# Fitting a minibinder to a HEPN domain-containing protein

The binder covers a surface formed mainly by two helical stretches of its target, a HEPN domain-containing protein. Leucines and a tyrosine make a hydrophobic patch there, among charged and polar side chains. The 80-residue binder meets it with its first and third helices and a short N-terminal loop.

Target sequence: MNRAFKKCLENKKIAPSPHAKSLVKKELSVAEQDLAEARDRLQNERYKYATINSYYAAFHAARALLYSKGLRERSHYCLSVAIEALFVETGELEARFLRDLNNLMSLREKADYGGSFSREAALLCVHYAEEFLERSRSITLK

Starting binder: QPLTAAGVAEVRRIVDELFDRYGPRLAERRGDDDAETELLDRAKSFFSARAAAVGISEDIRDRILRAVEQFLQSMLERAQ

Backbone model:
């Protein structure tokens, strides 16, 4: 078992949840709404907010993956750890998608400090979120 | 010229290749300031050369590199 994942379980930052599986489609729907908002922000040249919404689209898509295993997260860090342990290490999810999620998270964190965001960075973030959501659907809605 | 959807896909592929080539080396040398600086410079040069080869303009490459630098710094912080 992945050592970081074991610690997240021990600290209850990842835990079984009896309702998680029933919420998969709802999380994917919220992810789709965030992605639509990101595209709208991009079209309106609101690049910081397009980046932020791209992250939350991927975040909810990642929660859908975790919820499909009957688990819930209590931190963004432990969500990422769980996706690695349950999907990447098992071969269910390509490693580049976890990297995308982490890269989106890093830019979301930068937004808290008032950093400038280019159109090109926002375009990349929307692209990452689109592919992550598509892949999450492919895995969870079989 | 603005970055197209095809251009975003090319950038995505180059960034993936950059992480595959330089990610493990950076993580291994984490905490060594001189090695980190050298490897980060090499990674940025790698991106610029590959993006130029597919026709991405210098201005667009520079803007994307700011995001790529954030990605690499975040990876180093997570490699503890």

Residues numbered above 80 always belong to the target, and every change is made in the binder. At the start, binder helix 1 lies across Leu123, Leu124, His127 and Tyr128 and forms salt bridges with Arg99, Asp100 and Glu131. Helix 3 runs from Glu120 past Leu107 to Asn102.

Each step alters the incumbent, the best design so far, and is judged against it. All structures and outcomes here come from computation, and none has been measured in the laboratory.

## The hydrophobic patch and its surroundings

What does Val15Ile do in helix 1? It is predicted to make the design bind more tightly, and it is kept. Valine only grazes the target's Tyr128, whereas isoleucine, larger by one carbon, rests against Leu124. The binder's Val11 gives up its own contact with that leucine, so position 15 may be the better place from which to cover it.

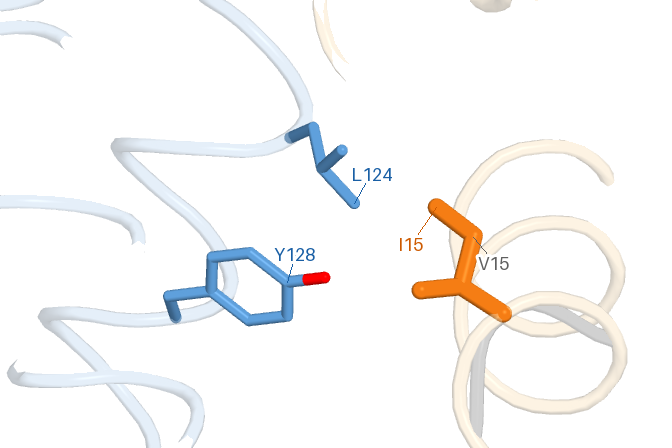
Val15Ile is shown beside Leu124 and Tyr128, with the old side chain in gray, the new one in orange and the target's residues in blue. Here and below, any dashes link polar atoms that lie close in one sampled model; some don't hold up in repeat predictions, and the text doesn't count them.

How does Ser74Gly fare in helix 3? The variant scores above the incumbent and replaces it. Neither residue does more than brush Ser106, but the binder's neighboring contacts shift: Ala67 settles against Leu107, Arg78 gains a hydrogen bond to Ser106, and Gln70 leaves that serine. Glycine usually costs a helix some stability, yet here removing the side chain may allow a closer fit.

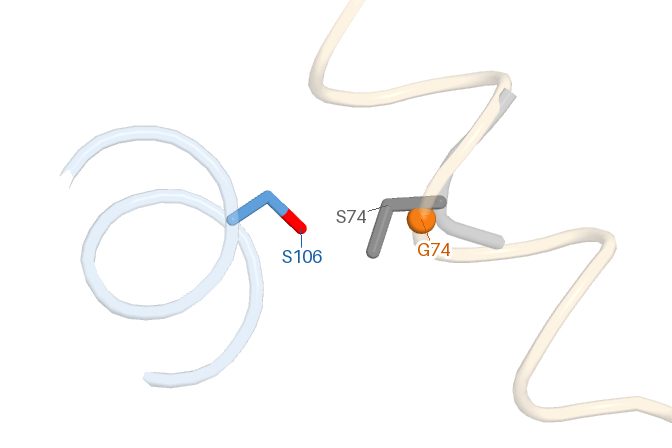
Ser74Gly is shown with the target's Ser106.

What follows from Phe71Glu, in the same helix? Predicted binding is far weaker, and phenylalanine stays. Its ring lies against Asn103, Leu107, Leu124 and Tyr128, bridging both target helices, while the glutamate variant cannot be placed reliably. A likely reason is the cost of putting a charge into a largely nonpolar site.

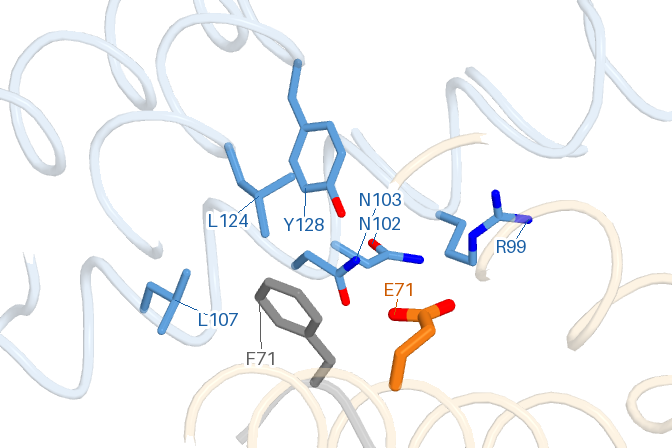
Phe71Glu appears among target residues including Asn103, Leu107, Leu124 and Tyr128.

## The charged borders at Glu120 and Arg99

How does Leu3Asn + Phe19Ile + Arg63Tyr compare? It scores far below the incumbent and is dropped. Before the changes, Leu3 in the loop touches Glu120 and Leu123, Phe19 in helix 1 leans on Arg99, and Arg63 in helix 3 meets Ser118 and forms a salt bridge with Glu120. Afterward no dependable binding mode emerges, and the loss cannot be assigned to any one change.

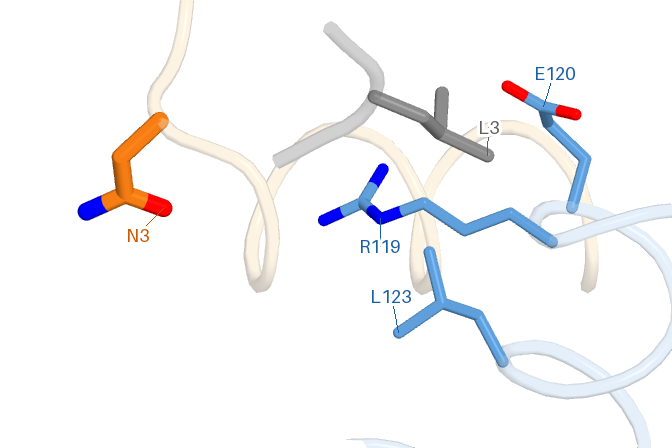
Leu3Asn is shown near the target's Arg119, Glu120 and Leu123, with the variant laid onto the earlier design's pose.

What about Val8Ile + Arg63Tyr + Gln70Asn? This set is predicted to destabilize the complex greatly and is discarded. In the incumbent, Val8 in helix 1 sits against Leu123 and His127, and Gln70 in helix 3 against Leu107 and Lys110; the variant's contacts are uncertain. As in the previous step, tyrosine removes the charge that pairs with Glu120. That makes Arg63Tyr a suspect, though it is never tested alone.

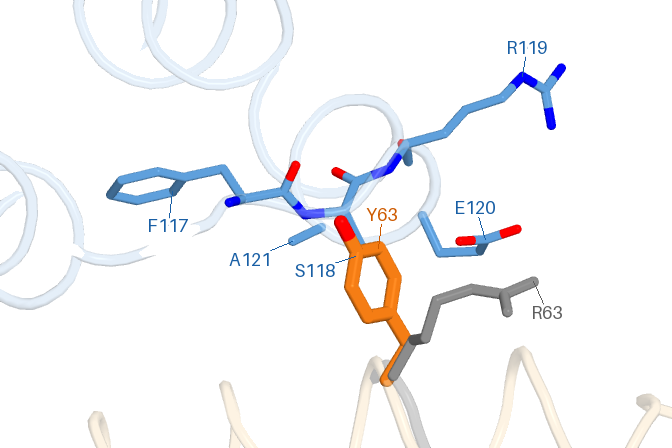
Arg63Tyr is overlaid on the earlier design's pose beside the target's Phe117 through Ala121.

What is the effect of Asp16Glu in helix 1? The design is predicted to bind much more weakly, so aspartate remains. Asp16 forms a salt bridge with Arg99 while lying close to the like-charged Asp100. Glutamate keeps the charge and adds a methylene group, yet the variant finds no trustworthy placement. The spacing may suit only the shorter acid, but there are no new contacts to confirm this.

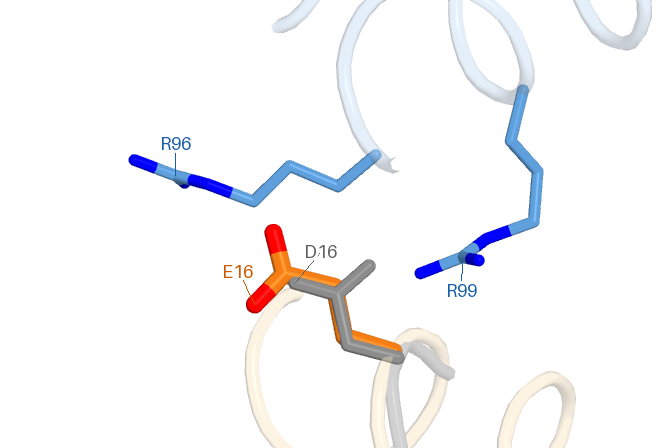
Asp16Glu is superimposed on the earlier design's pose with the target's Arg96 and Arg99.

## Helix 3 along Asn102, Ser106 and Lys110

Where does Arg78Gln, near the end of helix 3, leave the design? It scores below the incumbent and is not kept. Arginine lies against Asn102 and hydrogen-bonds to Ser106, whereas the shorter glutamine hardly reaches Asn102 and loses that bond. The binder's Gln70 picks up packing and a backbone hydrogen bond with Ser106, apparently too little to compensate.

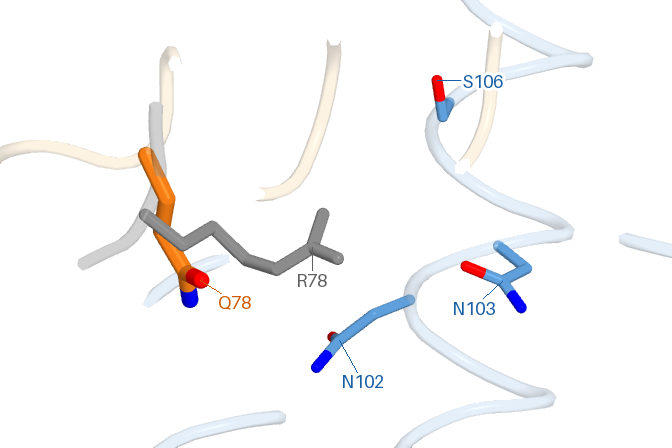
Arg78Gln is drawn with the target's Asn102, Asn103 and Ser106.

And Gln70Thr, two turns earlier? This change is predicted to stabilize the complex and is carried forward. Glutamine contacts Leu107 and Lys110. Threonine keeps both, adds Ser106 and makes a hydrogen bond to Lys110. Its methyl and hydroxyl groups plausibly suit a spot where nonpolar and polar surfaces meet.

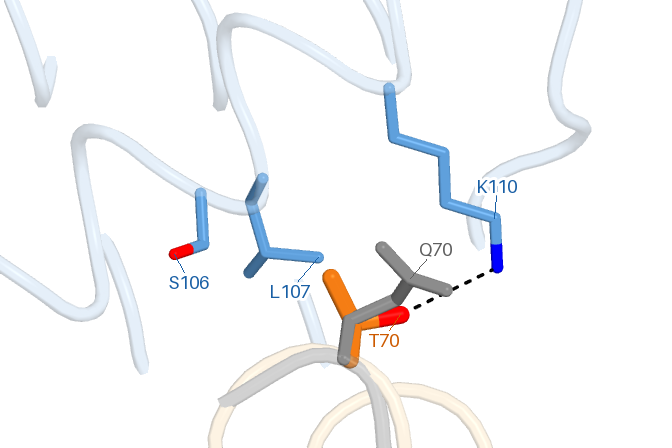
Gln70Thr is shown alongside the target's Ser106, Leu107 and Lys110.

## Across the face of helices 1 and 3

What comes of Ala9Pro + Arg12Lys + Val54Ile? The combination scores above the incumbent and takes its place. In helix 1, Pro9 meets His127, where alanine has no steady contact. Lys12 preserves arginine's salt bridges to Asp100 and Glu131 and its contacts with His127 and Tyr128, adds packing against Glu131, and remains near the like-charged Arg96. Position 54, in helix 2, has no lasting target contact either way.

Elsewhere in the binder, Leu3 gains a backbone hydrogen bond to Arg119, Thr70 loses its bond to Lys110, and Phe71 loses touch with Leu124. The gain belongs to the three changes as a group.

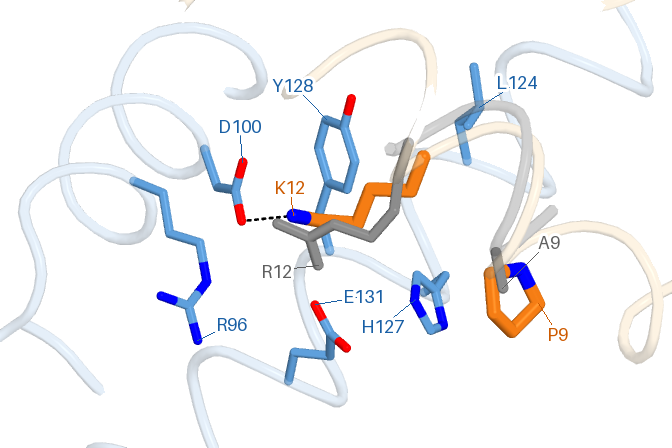
Arg12Lys and Ala9Pro appear with target residues including Asp100, His127, Tyr128 and Glu131.

How does Phe19Trp do in helix 1? Much weaker binding is predicted, and the incumbent stands. Tryptophan retains phenylalanine's contact with Arg99 and also reaches Asn103, so the contacts alone do not explain the drop. The larger ring may fit awkwardly.

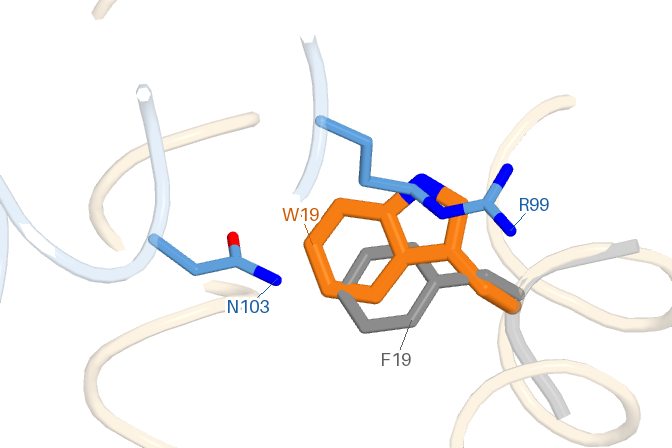
Phe19Trp is shown beside the target's Arg99 and Asn103.

What happens with Thr70Gln, which restores the starting residue? The variant scores about level with the incumbent, and threonine stays. At this stage Thr70 touches Ser106 and Leu107, while glutamine touches Leu107 and Lys110. Threonine's earlier advantage may have depended on the hydrogen bond to Lys110, which the incumbent has since lost.

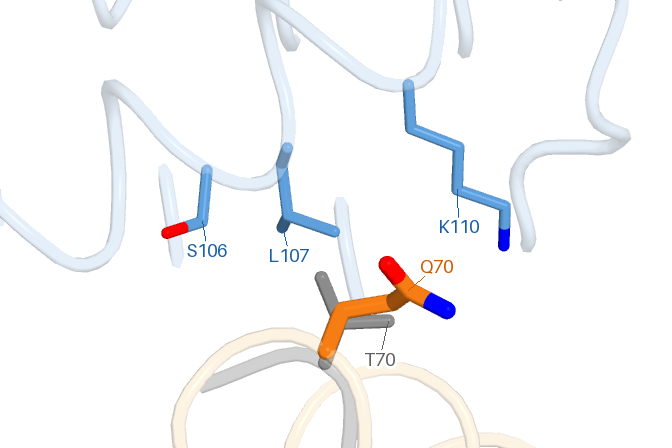
Thr70Gln is drawn with the target's Ser106, Leu107 and Lys110.

What does Phe19Asn bring? It is predicted to destabilize the complex severely and is set aside. Asparagine still touches Arg99, but a small amide offers much less surface to an arginine than an aromatic ring does. Taken with the tryptophan result, this suggests that phenylalanine's particular size and shape matter.

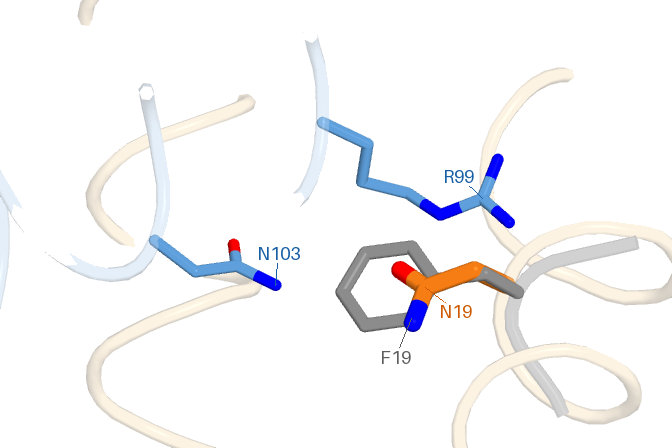
Phe19Asn appears next to the target's Arg99 and Asn103.

How does the design respond to Leu3Ala + Phe71Leu + Arg78Glu? It scores far below the incumbent, and none of the changes is kept. They shorten the loop side chain that covers Glu120 and Leu123, remove the ring against Asn103, Leu107 and Tyr128, and reverse the charge beside Asn102 and Ser106. No convincing complex results. Losing Arg78 is already costly with glutamine and may contribute here, but leucine's own effect at position 71 is unknown.

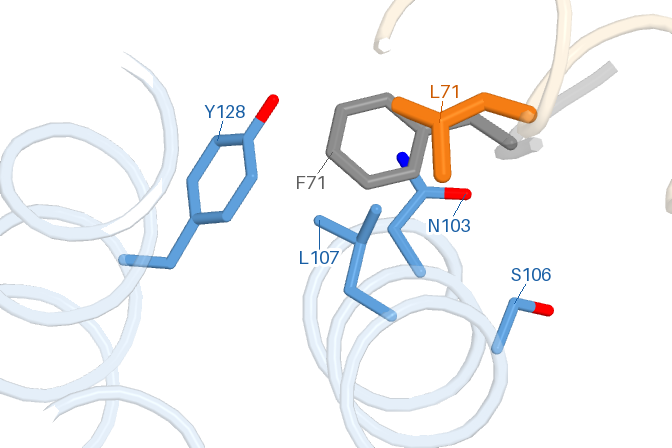
Phe71Leu is shown among the target's Asn103, Ser106, Leu107 and Tyr128.

What of Ala5Met, at the start of helix 1? Predicted binding is essentially unchanged, so alanine is retained. Alanine just skims Leu123, while methionine stretches over Leu123, Val126 and His127. The added contact may be offset by the cost of holding a flexible side chain still.

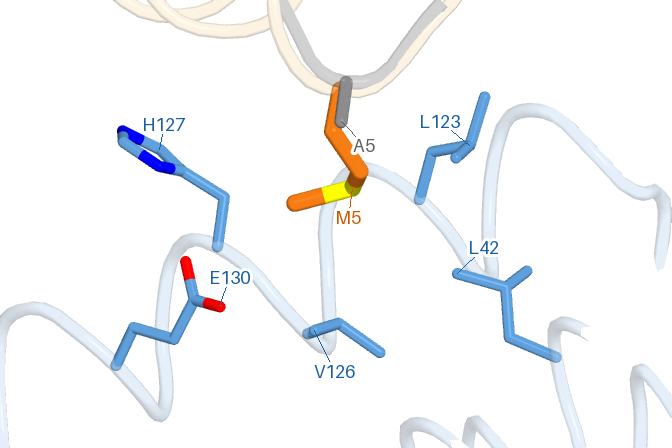
Ala5Met is drawn with target residues including Leu123, Val126 and His127.

How does Asp16Lys turn out? The variant is predicted to bind far more weakly and is dropped. Its position on the target is unresolved, but lysine cannot replace aspartate's salt bridge and would probably be repelled by Arg99, despite the nearby Asp100. Since glutamate also fares badly, the site seems to need the short reach as well as the negative charge.

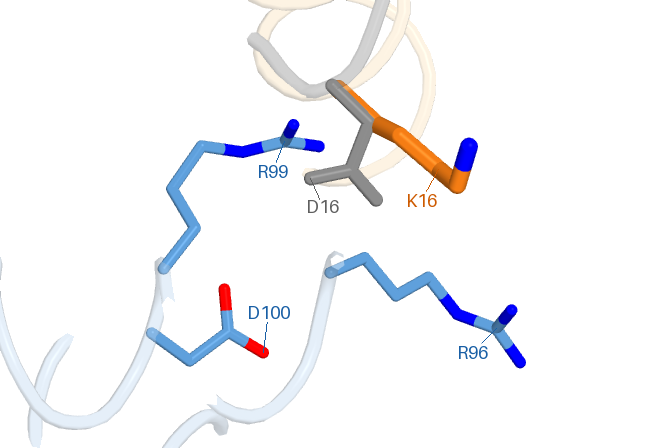
Asp16Lys is laid onto the earlier design's pose near the target's Arg96, Arg99 and Asp100.

## The nonpolar contacts around Leu107 and Leu124

What results from Thr4Gln + Val8Ala + Phe71Asp? A large destabilization is predicted, and the incumbent remains. Thr4 in the loop has only a glancing contact with Arg119, but Val8 nestles against Leu123, Leu124 and His127, and Phe71 against Asn103, Leu107 and Tyr128. The variant has no well-defined docking position. An acid at position 71 echoes Phe71Glu and could be enough, although the other changes may add to the loss.

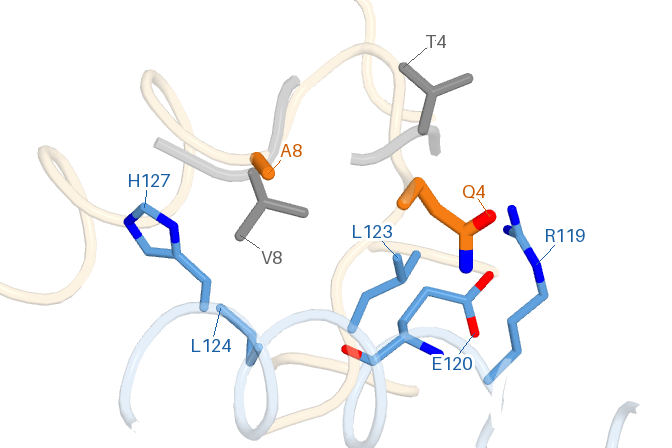
Val8Ala and Thr4Gln are overlaid on the earlier design's pose with target residues including Arg119, Leu123, Leu124 and His127.

Where does Phe71Met stand? It scores about the same as the incumbent, which keeps phenylalanine. Methionine meets Asn103, Leu107 and Tyr128, just as the ring does. This position therefore appears to need nonpolar bulk more than aromaticity.

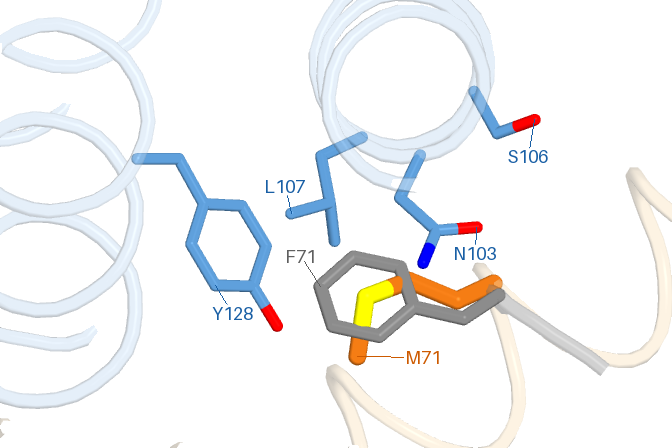
Phe71Met is shown with the target's Asn103, Ser106, Leu107 and Tyr128.

What does Val8Leu do in helix 1? The design is predicted to bind more weakly, and valine stays. Both side chains contact Leu123, Leu124 and His127, but with leucine here the binder's Leu3 no longer rests on Leu123. The extra bulk may crowd the loop away.

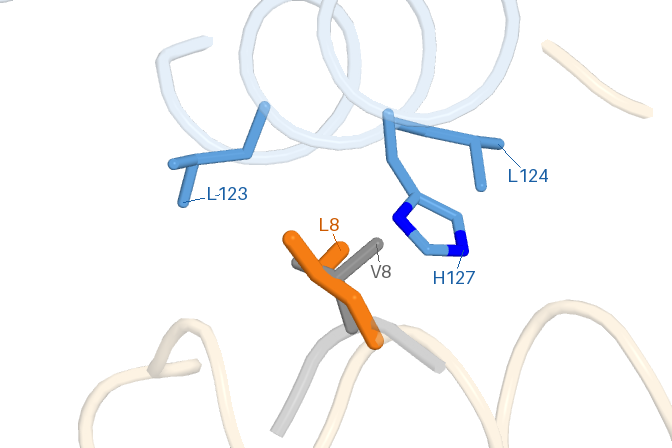
Val8Leu appears beside the target's Leu123, Leu124 and His127.

## The whole interface

The best design carries Ala9Pro + Arg12Lys + Val15Ile + Val54Ile + Gln70Thr + Ser74Gly. It scores far above the starting binder, and its interface is predicted with confidence.

Final binder: QPLTAAGVPEVKRIIDELFDRYGPRLAERRGDDDAETELLDRAKSFFSARAAAIGISEDIRDRILRAVETFLQGMLERAQ

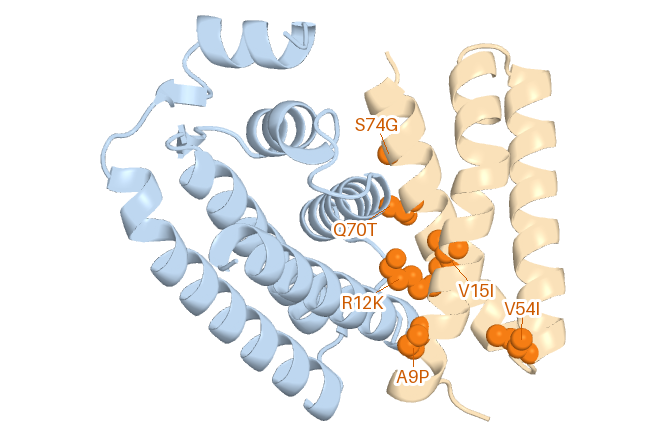
The final complex is shown with the target in pale blue, the binder in pale orange and the side chains that differ from the start as orange spheres.

The predictions favor a binder that covers this target's hydrophobic patch with nonpolar side chains of well-matched size: compact valine at position 8, isoleucine at 15, and phenylalanine or methionine at 71. Along helix 3, they prefer glycine to serine at 74 and arginine to glutamine at 78, while position 70 accepts threonine or glutamine in the final setting.

Around the patch, they favor complementary charges. A positive residue at position 12 pairs with Asp100 and Glu131, and Asp16 and Asp20 pair with Arg99, which Phe19 also covers. Arg63 pairs with Glu120, Leu3 lies over Glu120 and Leu123, and Pro9 meets His127, though the separate worth of these three, and of Asp20, is untested.

The changes to avoid, on these predictions, are an acid at position 71, a longer or positive side chain at 16, tryptophan or asparagine at 19, and leucine at 8. Touching more of the target is not enough in itself, since the modelled interface responds to the size, shape and charge of each side chain.